The starting design was a 71-residue helical minibinder lying against helices of tubulin-specific chaperone A from Oomycota. None of the binders described here was made or assayed, and all structures and effects on binding are predictions.

Target sequence: MAERQFKIKVGTLRRCVMHWFVVAISTAYTVVFRVKKDLEYYAKEHAAQQDKIAKMRADGKDEHDIRKQEEVLVETETMLPDCQSRLKEAATDVSNFIKAHRDEVESLEIFKEAQELLTAIPTPHQ

Starting binder: MRRSENREKAEKAQERLERFIEEVKELLRENEIDEEDREFLETALDFLEDAQYFFEKYDIEDDSVLEAFAQ

Backbone model:
Amino acid sequence: MAERQFKIKVGTLRRCVMHWFVVAISTAYTVVFRVKKDLEYYAKEHAAQQDKIAKMRADGKDEHDIRKQEEVLVETETMLPDCQSRLKEAATDVSNFIKAHRDEVESLEIFKEAQELLTAIPTPHQ
Amino acid sequence: MRRSENREKAEKAQERLERFIEEVKELLRENEIDEEDREFLETALDFLEDAQYFFEKYDIEDDSVLEAFAQ
């Protein structure tokens, strides 16, 4: 390939790769944000279900109805550790990704948003 | 329907990413590459392959992300 033709192709790639930087960071942000929202939802549902069962027992509700609610609670309890694990994994993956490529992406507005989102997530090694 | 359309768009965007990665690899096979261009191509390849791994690992169905992919 002629040197001039090679340089033109590299120049075109330099402009195209910036698009992929934006897409990759936006995707990473969206993944973490959605998993975080899911965890928040299930954590609230879990607490509400515990309160509901406690009130049913205090009110002397039918045991069959209480057992049905306990089955819902068990389902939520199963989903919480999975959501927590997925959030930890996603946050770690995004953190590693932006650290590895900071020089290429730190000028992007979405990079700042991703950093702010990551700081809002509880530290996973606790 | 809408979910199917977004997944098809995401798959097409991943195919374009794969072609872009192959194009970078092809340029890296050239005999004489100056240091600045080699550093760029290797950095871009490293980033794009990390991005490809991330996209394959996570399901991408957010409309705003898919619109950026489609360009």
């Amino acid at each position: 390939m002629a040197e001039r033709q090679f340089k033109i192709k590299v120049g075109t790639l330099r402009r195209c790769v910036m698009h992929w930087f934006v897409v990759a960071i936006s995707t990473a942000y969206t993944v973490v944000f959605r998993v975080k929202k899911d965890l928040e939802y299930y954590a609230k549902e879990h607490a509400a279900q515990q309160d509901k069962i406690a009130k049913m027992r205090a009110d002397g509700k039918d045991e069959h109805d209480i057992r049905k609610q306990e089955e819902v609670l068990v389902e939520t309890e199963t989903m919480l550790p999975d959501c927590q694990s997925r959030l930890k994994e996603a946050a770690t993956d995004v953190s590693n990704f932006i650290k590895a490529h900071r020089d290429e992406v730190e000028s992007l507005e979405i990079f700042k948003e991703a950093q702010e989102l990551l700081t809002a997530i509880p530290t996973p090694h606790q | 329907m809408r979910r199917s359309e977004n997944r098809e768009k995401a798959e097409k965007a991943q195919e374009r990413l794969e072609r872009f990665i192959e194009e970078v690899k092809e340029l890296l096979r050239e005999n004489e590459i100056d240091e600045e261009d080699r550093e760029f191509l290797e950095t871009a390849l490293d980033f794009l392959e990390d991005a490809q791994y991330f996209f394959e690992k996570y399901d991408i169905e957010d409309d705003s992300v898919l619109e950026a992919f489609a360009q």

The binder's second helix ran along a largely nonpolar face, from the target's Phe6 past Trp20 to Val31, and also reached the target's Phe97 and His101. Its first and third helices added flanking contacts. In each round below, the mutated residues belong to the binder and the residues they touch belong to the target.

Round 1 combined Phe54 to Glu, Ala68 to Tyr and Gln71 to Ile. Phe54 had rested against Thr27, Ala28, Val31, Asp93 and Val94, while the other two grazed Val23 and His19, respectively. The variant ranked far lower than the starting design, the first incumbent, and could not be placed reliably. A carboxylate among nonpolar groups and beside Asp93 was a plausible cause, though not an isolated one.

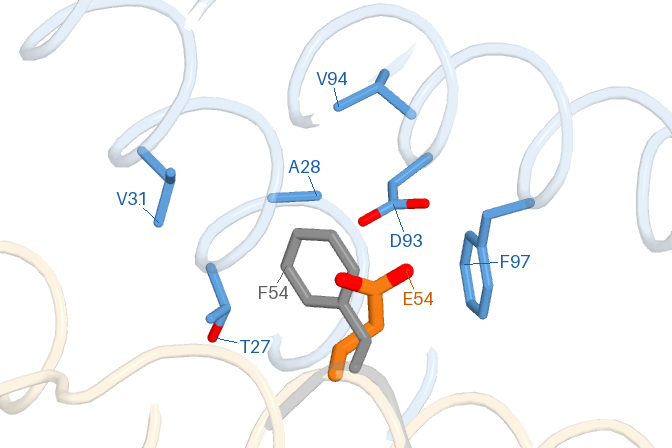
Phe54 to Glu near Thr27, Val31 and Asp93, with the old side chain gray, the new one orange and target residues blue. The close-ups each come from a single predicted structure, whose polar contacts are dashed; the discussion ignores those that don't recur across predictions.

Round 2 brought Leu17 to Ser, Leu48 to Phe and Lys57 to Gln. Both leucines had touched Trp20, and Lys57 had formed salt bridges with Glu89 and Asp93. The ranking hardly moved, so the incumbent stayed. Ser17 and Gln57 made no lasting contact, while Phe48 covered Val17 and Trp20, perhaps offsetting the losses.

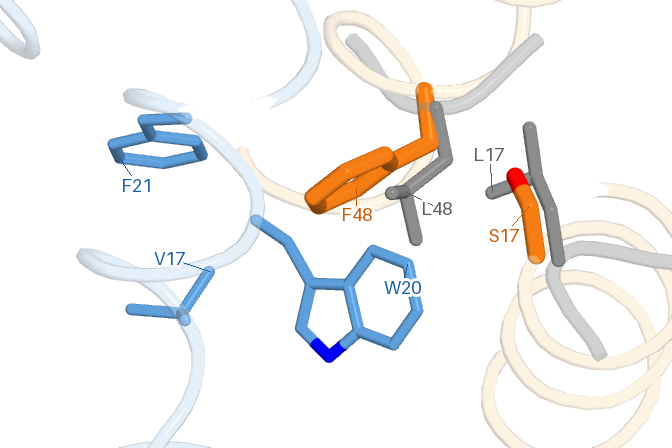
Leu48 to Phe and Leu17 to Ser, with the target's Val17, Trp20 and Phe21.

In round 3, the mutations were Val24 to Trp, Asp37 to Tyr and Asp62 to Ser. Asp37 had lain against Phe6 and paired with Lys7 and Arg14; Val24 had only brushed Leu13, and Asp62 Arg34. A large predicted loss followed, with no dependable binding pose. Lost charge pairing or the bulk of tryptophan could have been responsible.

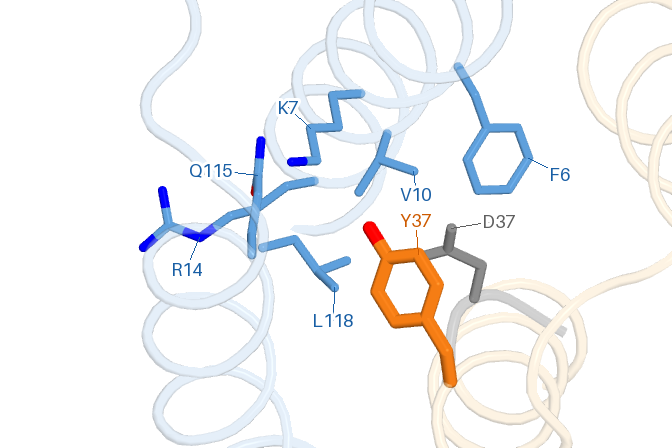
Asp37 to Tyr, with the target's Phe6, Lys7, Val10 and Arg14.

Round 4 joined Ile33 to Leu, Glu36 to Gln and Phe47 to His. Ile33 had touched Phe6, Glu36 had skimmed Arg14, and Phe47 had sat among Trp20, Phe21, Ala24, Phe97 and His101. This design was expected to be a much weaker binder, and its placement was uncertain. The smaller, more polar histidine may have suited that aromatic cluster poorly.

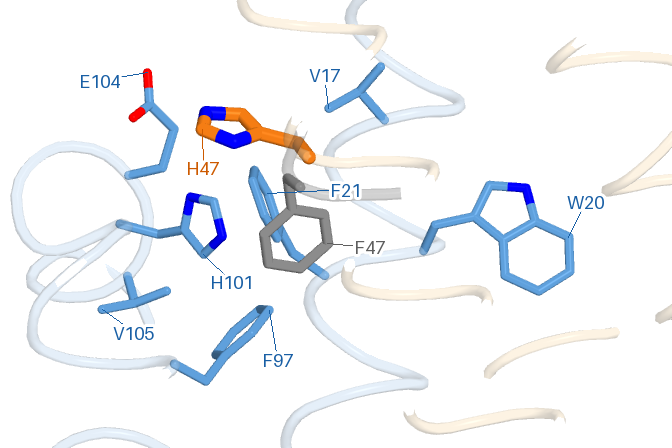
Phe47 to His among the target's Trp20, Phe21, Phe97 and His101.

Round 5 tested Phe20 to Leu alone, replacing a ring that spanned Leu13, Cys16, Val17 and Trp20. It ranked about level with the incumbent and was not kept. Leu20 retained only Trp20, while the binder's Leu41 gained contact with Val10. The ring's full reach was apparently dispensable.

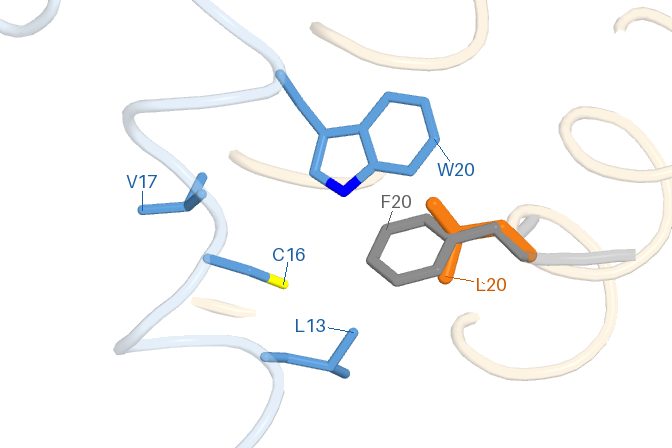
Phe20 to Leu beside the target's Leu13, Cys16, Val17 and Trp20.

Round 6 made the mutations Phe20 to Tyr, Phe47 to Asn and Phe54 to Lys, at rings that had met Leu13, Phe21 and Val31, respectively, among other residues. The variant ranked far lower, and no trustworthy complex emerged. Adding polar groups to several nonpolar patches at once probably made them costly to bury.

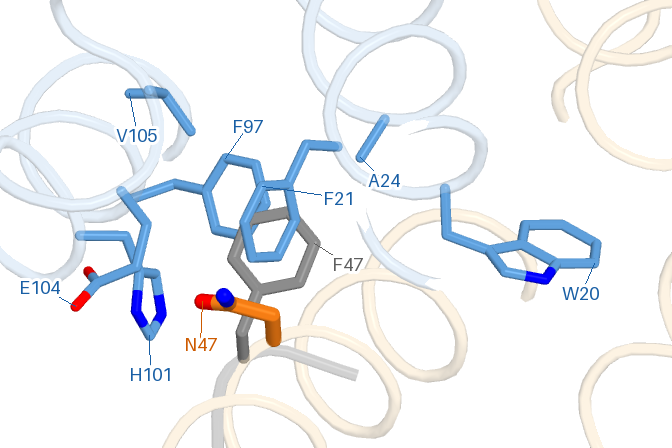
Phe47 to Asn, laid onto the earlier design's pose, with the target's Trp20, Phe21 and Phe97.

Round 7 tried Ile60 to Val, Ser64 to Asp and Val65 to Phe. Ile60 had grazed Thr27, Ser64 had no steady partner, and Val65 had touched Thr27 and Thr30. Predicted binding was essentially unchanged, and the incumbent remained. Val60 settled against Thr27, Phe65 traded Thr30 for Val23, and Asp64 stayed unengaged, suggesting a tolerant edge.

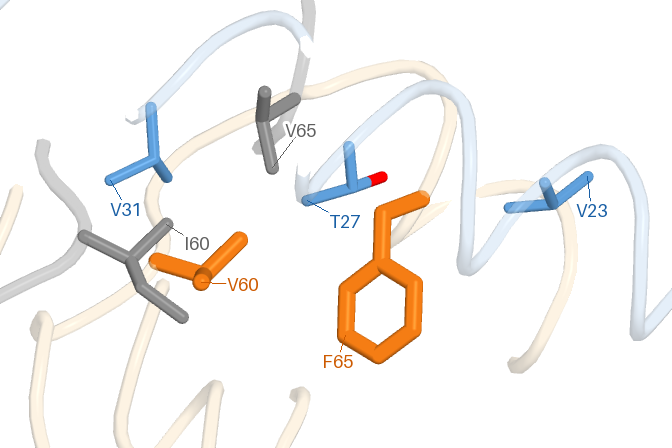
Val65 to Phe and Ile60 to Val near the target's Val23, Thr27 and Val31, with the old binder laid onto the new pose.

Round 8 introduced Asp50 to Phe, Ala51 to Asn and Phe69 to Met. Asp50 and Ala51 had both touched Phe97, Asp50 also hydrogen-bonding to His101, and Phe69 had rested on Val23. The result was a large predicted gain, and all three mutations passed into a new incumbent. Phe50 fitted against Ala28, Val94 and Phe97, Asn51 touched Ala24 and hydrogen-bonded to Thr27, and Met69 kept Val23. A ring probably suited that nonpolar patch better than a carboxylate, but the mutations shared the credit.

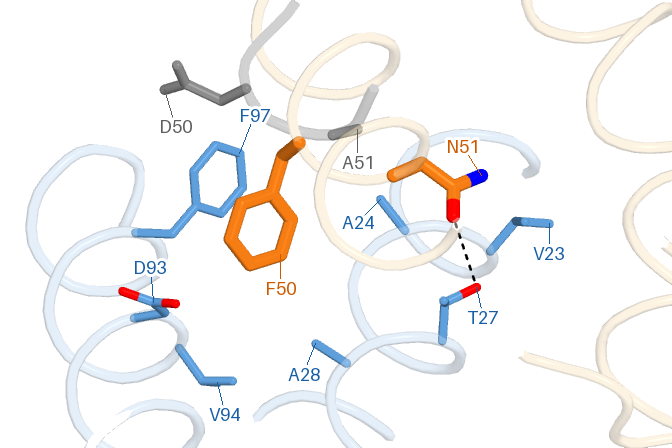
Asp50 to Phe and Ala51 to Asn, with the target's Ala24, Thr27, Ala28, Val94 and Phe97.

The only mutation in round 9 was Asp37 to His, at the residue that touched Phe6 and paired with Lys7 and Arg14. It ranked lower than the new incumbent. His37 lay against Phe6 and Val10 without those salt bridges, and the binder's Asp34 lost its own to Lys7. Although the binder's Glu36 now paired with Arg14, this basic patch seemed to prefer an acid at position 37.

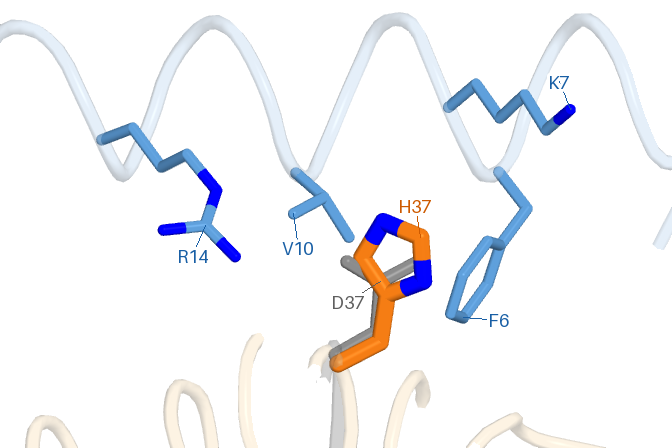
Asp37 to His, with the target's Phe6, Lys7, Val10 and Arg14.

Round 10 combined Phe47 to Tyr, Lys57 to Leu and Asp62 to Met. Phe47 had contacted Phe21, Ala24, Phe97, His101, Glu104 and Val105; Lys57 had paired with Glu89 and Asp93; Asp62 had touched Thr30. A much weaker binder was predicted. Tyr47 gained Val17 but lost Ala24, Glu104 and Val105, Leu57 met only Ala90, and Met62 scarcely reached Asp38. Since round 2 had tolerated losing the lysine's salt bridges, the added hydroxyl was a reasonable suspect.

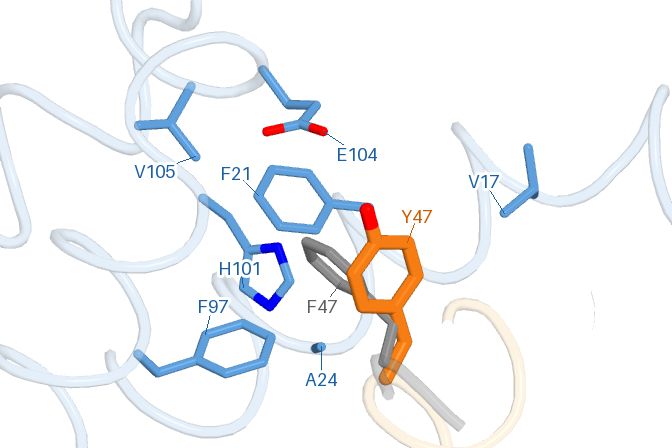
Phe47 to Tyr among the target's Val17, Phe21, Phe97, His101 and Val105.

In round 11 came Glu30 to Ile, Phe50 to Leu and Val65 to Phe. Glu30 had touched Phe6, Phe50 had covered Ala28, Val94 and Phe97, and Val65 had met Thr27 and Thr30. The design ranked far lower. Ile30 kept Phe6 and Phe65 behaved as in round 7, but Leu50 held only Phe97, making its shorter reach the likeliest cause.

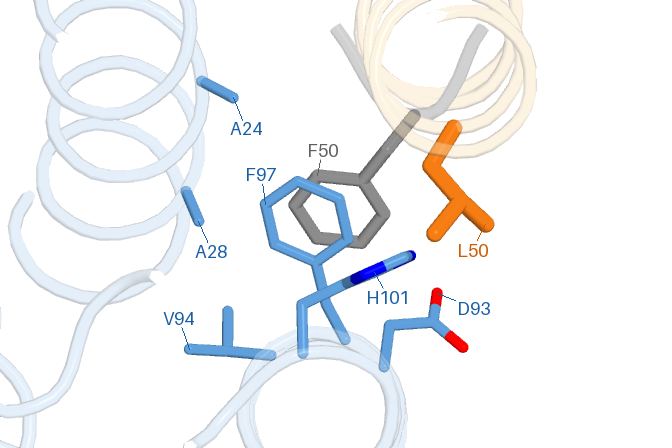
Phe50 to Leu, with the target's Ala28, Val94 and Phe97.

Round 12 comprised Phe20 to Ala, Phe40 to Tyr and Val65 to Ile. Phe20 had touched Leu13 and Trp20, Phe40 had spanned Val10, Leu13, Arg14 and Val17, and Val65 had met Thr27 and Thr30. The predicted loss was large. Ala20 hardly reached Trp20, Tyr40 retained only Arg14, hydrogen-bonding to its backbone, and Ile65 touched Ser26 and Thr27. The new hydrogen bond apparently could not repay the lost nonpolar packing.

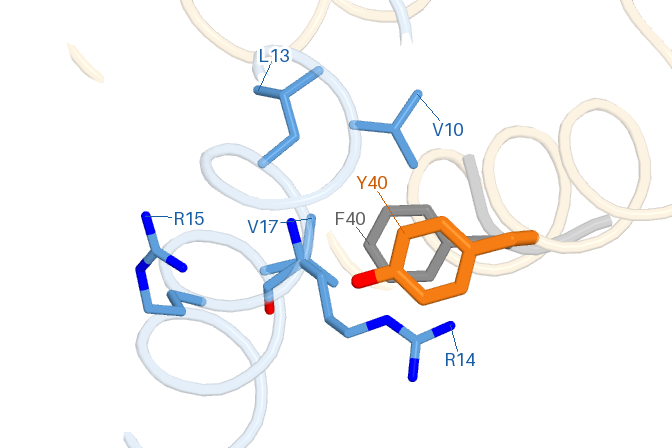
Phe40 to Tyr, with the target's Val10, Leu13, Arg14 and Val17.

Round 13 tested Phe54 to Leu, where the ring had contacted Ala28, Val31, Asp93 and Val94. The variant was expected to be a stronger binder and became the incumbent. Leu54 itself touched only Thr27 and Ala28. Elsewhere, the binder's Phe50 reached Asp93, its Tyr58 regained a hydrogen bond to Asp93, and its Asp62 paired with Arg34. A smaller side chain, still nonpolar, may have let its neighbors settle closer.

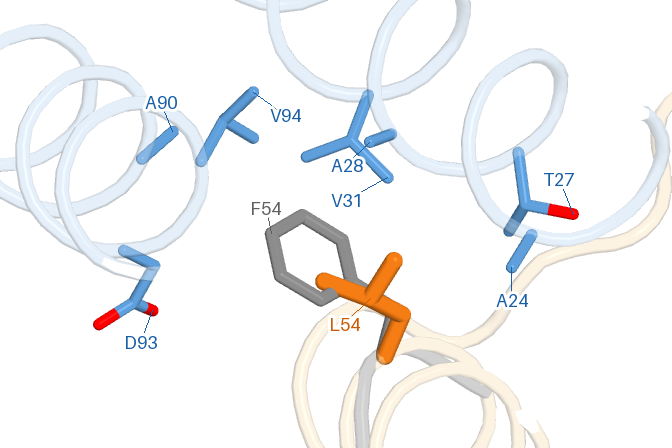
Phe54 to Leu, with the target's Thr27, Ala28, Val31, Asp93 and Val94.

Phe50 to Ile, in round 14, replaced the ring now lying against Ala28, Asp93, Val94 and Phe97. This single mutation ranked far lower than the incumbent. Ile50 reached only Phe97, and the binder's Asp46 lost a hydrogen bond to His101. Hydrophobicity alone seemed insufficient without the ring's breadth.

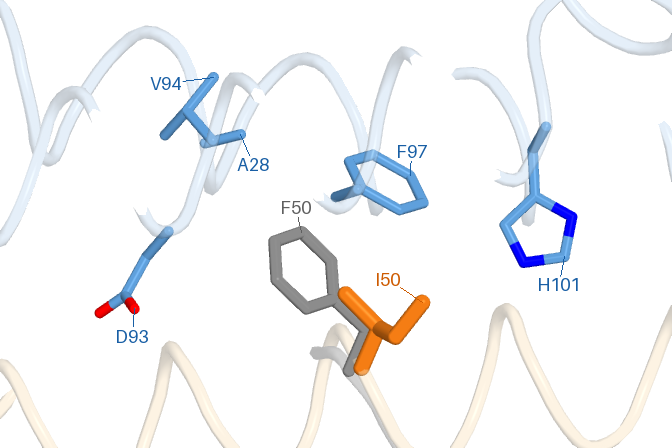
Phe50 to Ile, with the target's Ala28, Asp93, Val94 and Phe97.

Round 15 combined Leu41 to Met, Phe50 to Tyr and Tyr58 to Leu. Leu41 had touched Phe6 and Val10, and Phe50 its patch around Val94. Tyr58 had rested on Val31 and Ala90, with hydrogen bonds to Asp93 and through backbone to Arg34. Predicted binding fell sharply, and no convincing pose was found. Burying a hydroxyl at position 50 or removing one at position 58 might have contributed.

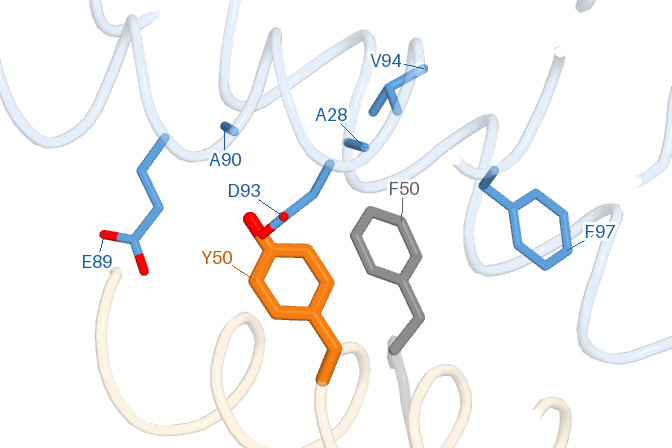
Phe50 to Tyr, with the target's Ala28, Asp93, Val94 and Phe97.

Round 16 tried Phe50 to Met, again replacing the ring against Ala28, Asp93, Val94 and Phe97. The result was a predicted loss, milder than with isoleucine. Met50 also kept only Phe97. Its flexibility may have helped it adapt, though the contacts did not explain the difference.

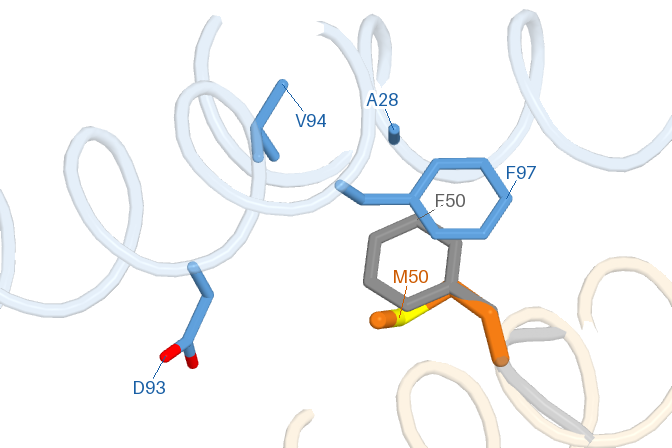
Phe50 to Met, with the target's Ala28, Asp93, Val94 and Phe97.

Round 17 changed Glu36 to Leu, at a residue that only brushed Arg14. The ranking held about steady, and the mutation was not adopted. Leu36 made a backbone hydrogen bond with Arg14, while the binder's Glu30 lost contact with Met1. The side chain at this position appeared to matter little.

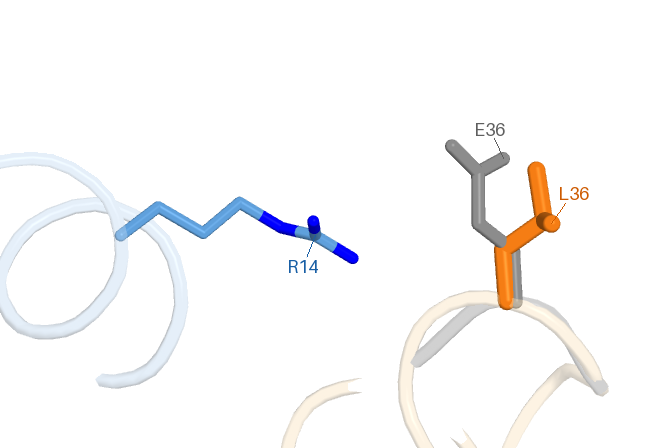
Glu36 to Leu beside the target's Arg14.

The best design overall was that of round 13, carrying Asp50 to Phe, Ala51 to Asn, Phe54 to Leu and Phe69 to Met. It ranked far higher than the start, and its interface was predicted with confidence.

Final binder: MRRSENREKAEKAQERLERFIEEVKELLRENEIDEEDREFLETALDFLEFNQYLFEKYDIEDDSVLEAMAQ

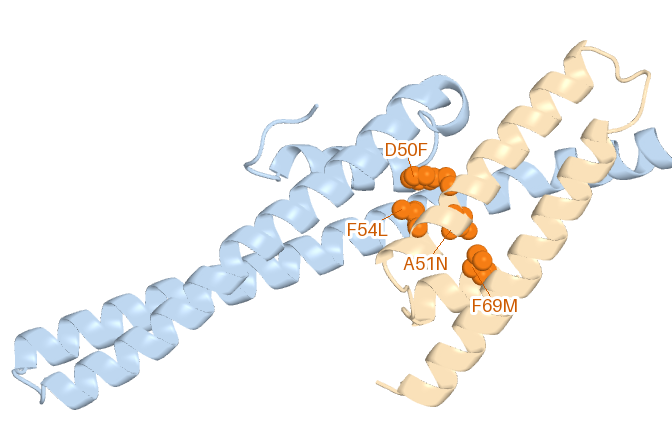
The final complex, with the target pale blue, the binder pale orange and side chains that differ from the start as orange spheres.

For this target, the predictions favored a nonpolar stripe along the binder's second helix, with polar partners at its margins. The clearest preferences were phenylalanine at binder position 50, against the target's Ala28, Val94 and Phe97; the smaller leucine beside it at 54; and aspartate at 37, facing the target's Lys7 and Arg14. Combined mutations gave less direct support to the binder's Phe40 over the target's Val10 and Leu13, Phe47 in the aromatic cluster, Asn51 bonding to the target's Thr27, and Tyr58 bonding to the target's Asp93. Binder position 36 tolerated leucine, as did position 20 in the starting design. The changes to avoid were aliphatic replacements for Phe50, loss of the acid at 37 and, more tentatively, charged or polar groups, even a tyrosine hydroxyl, at positions 40, 47, 50 and 54.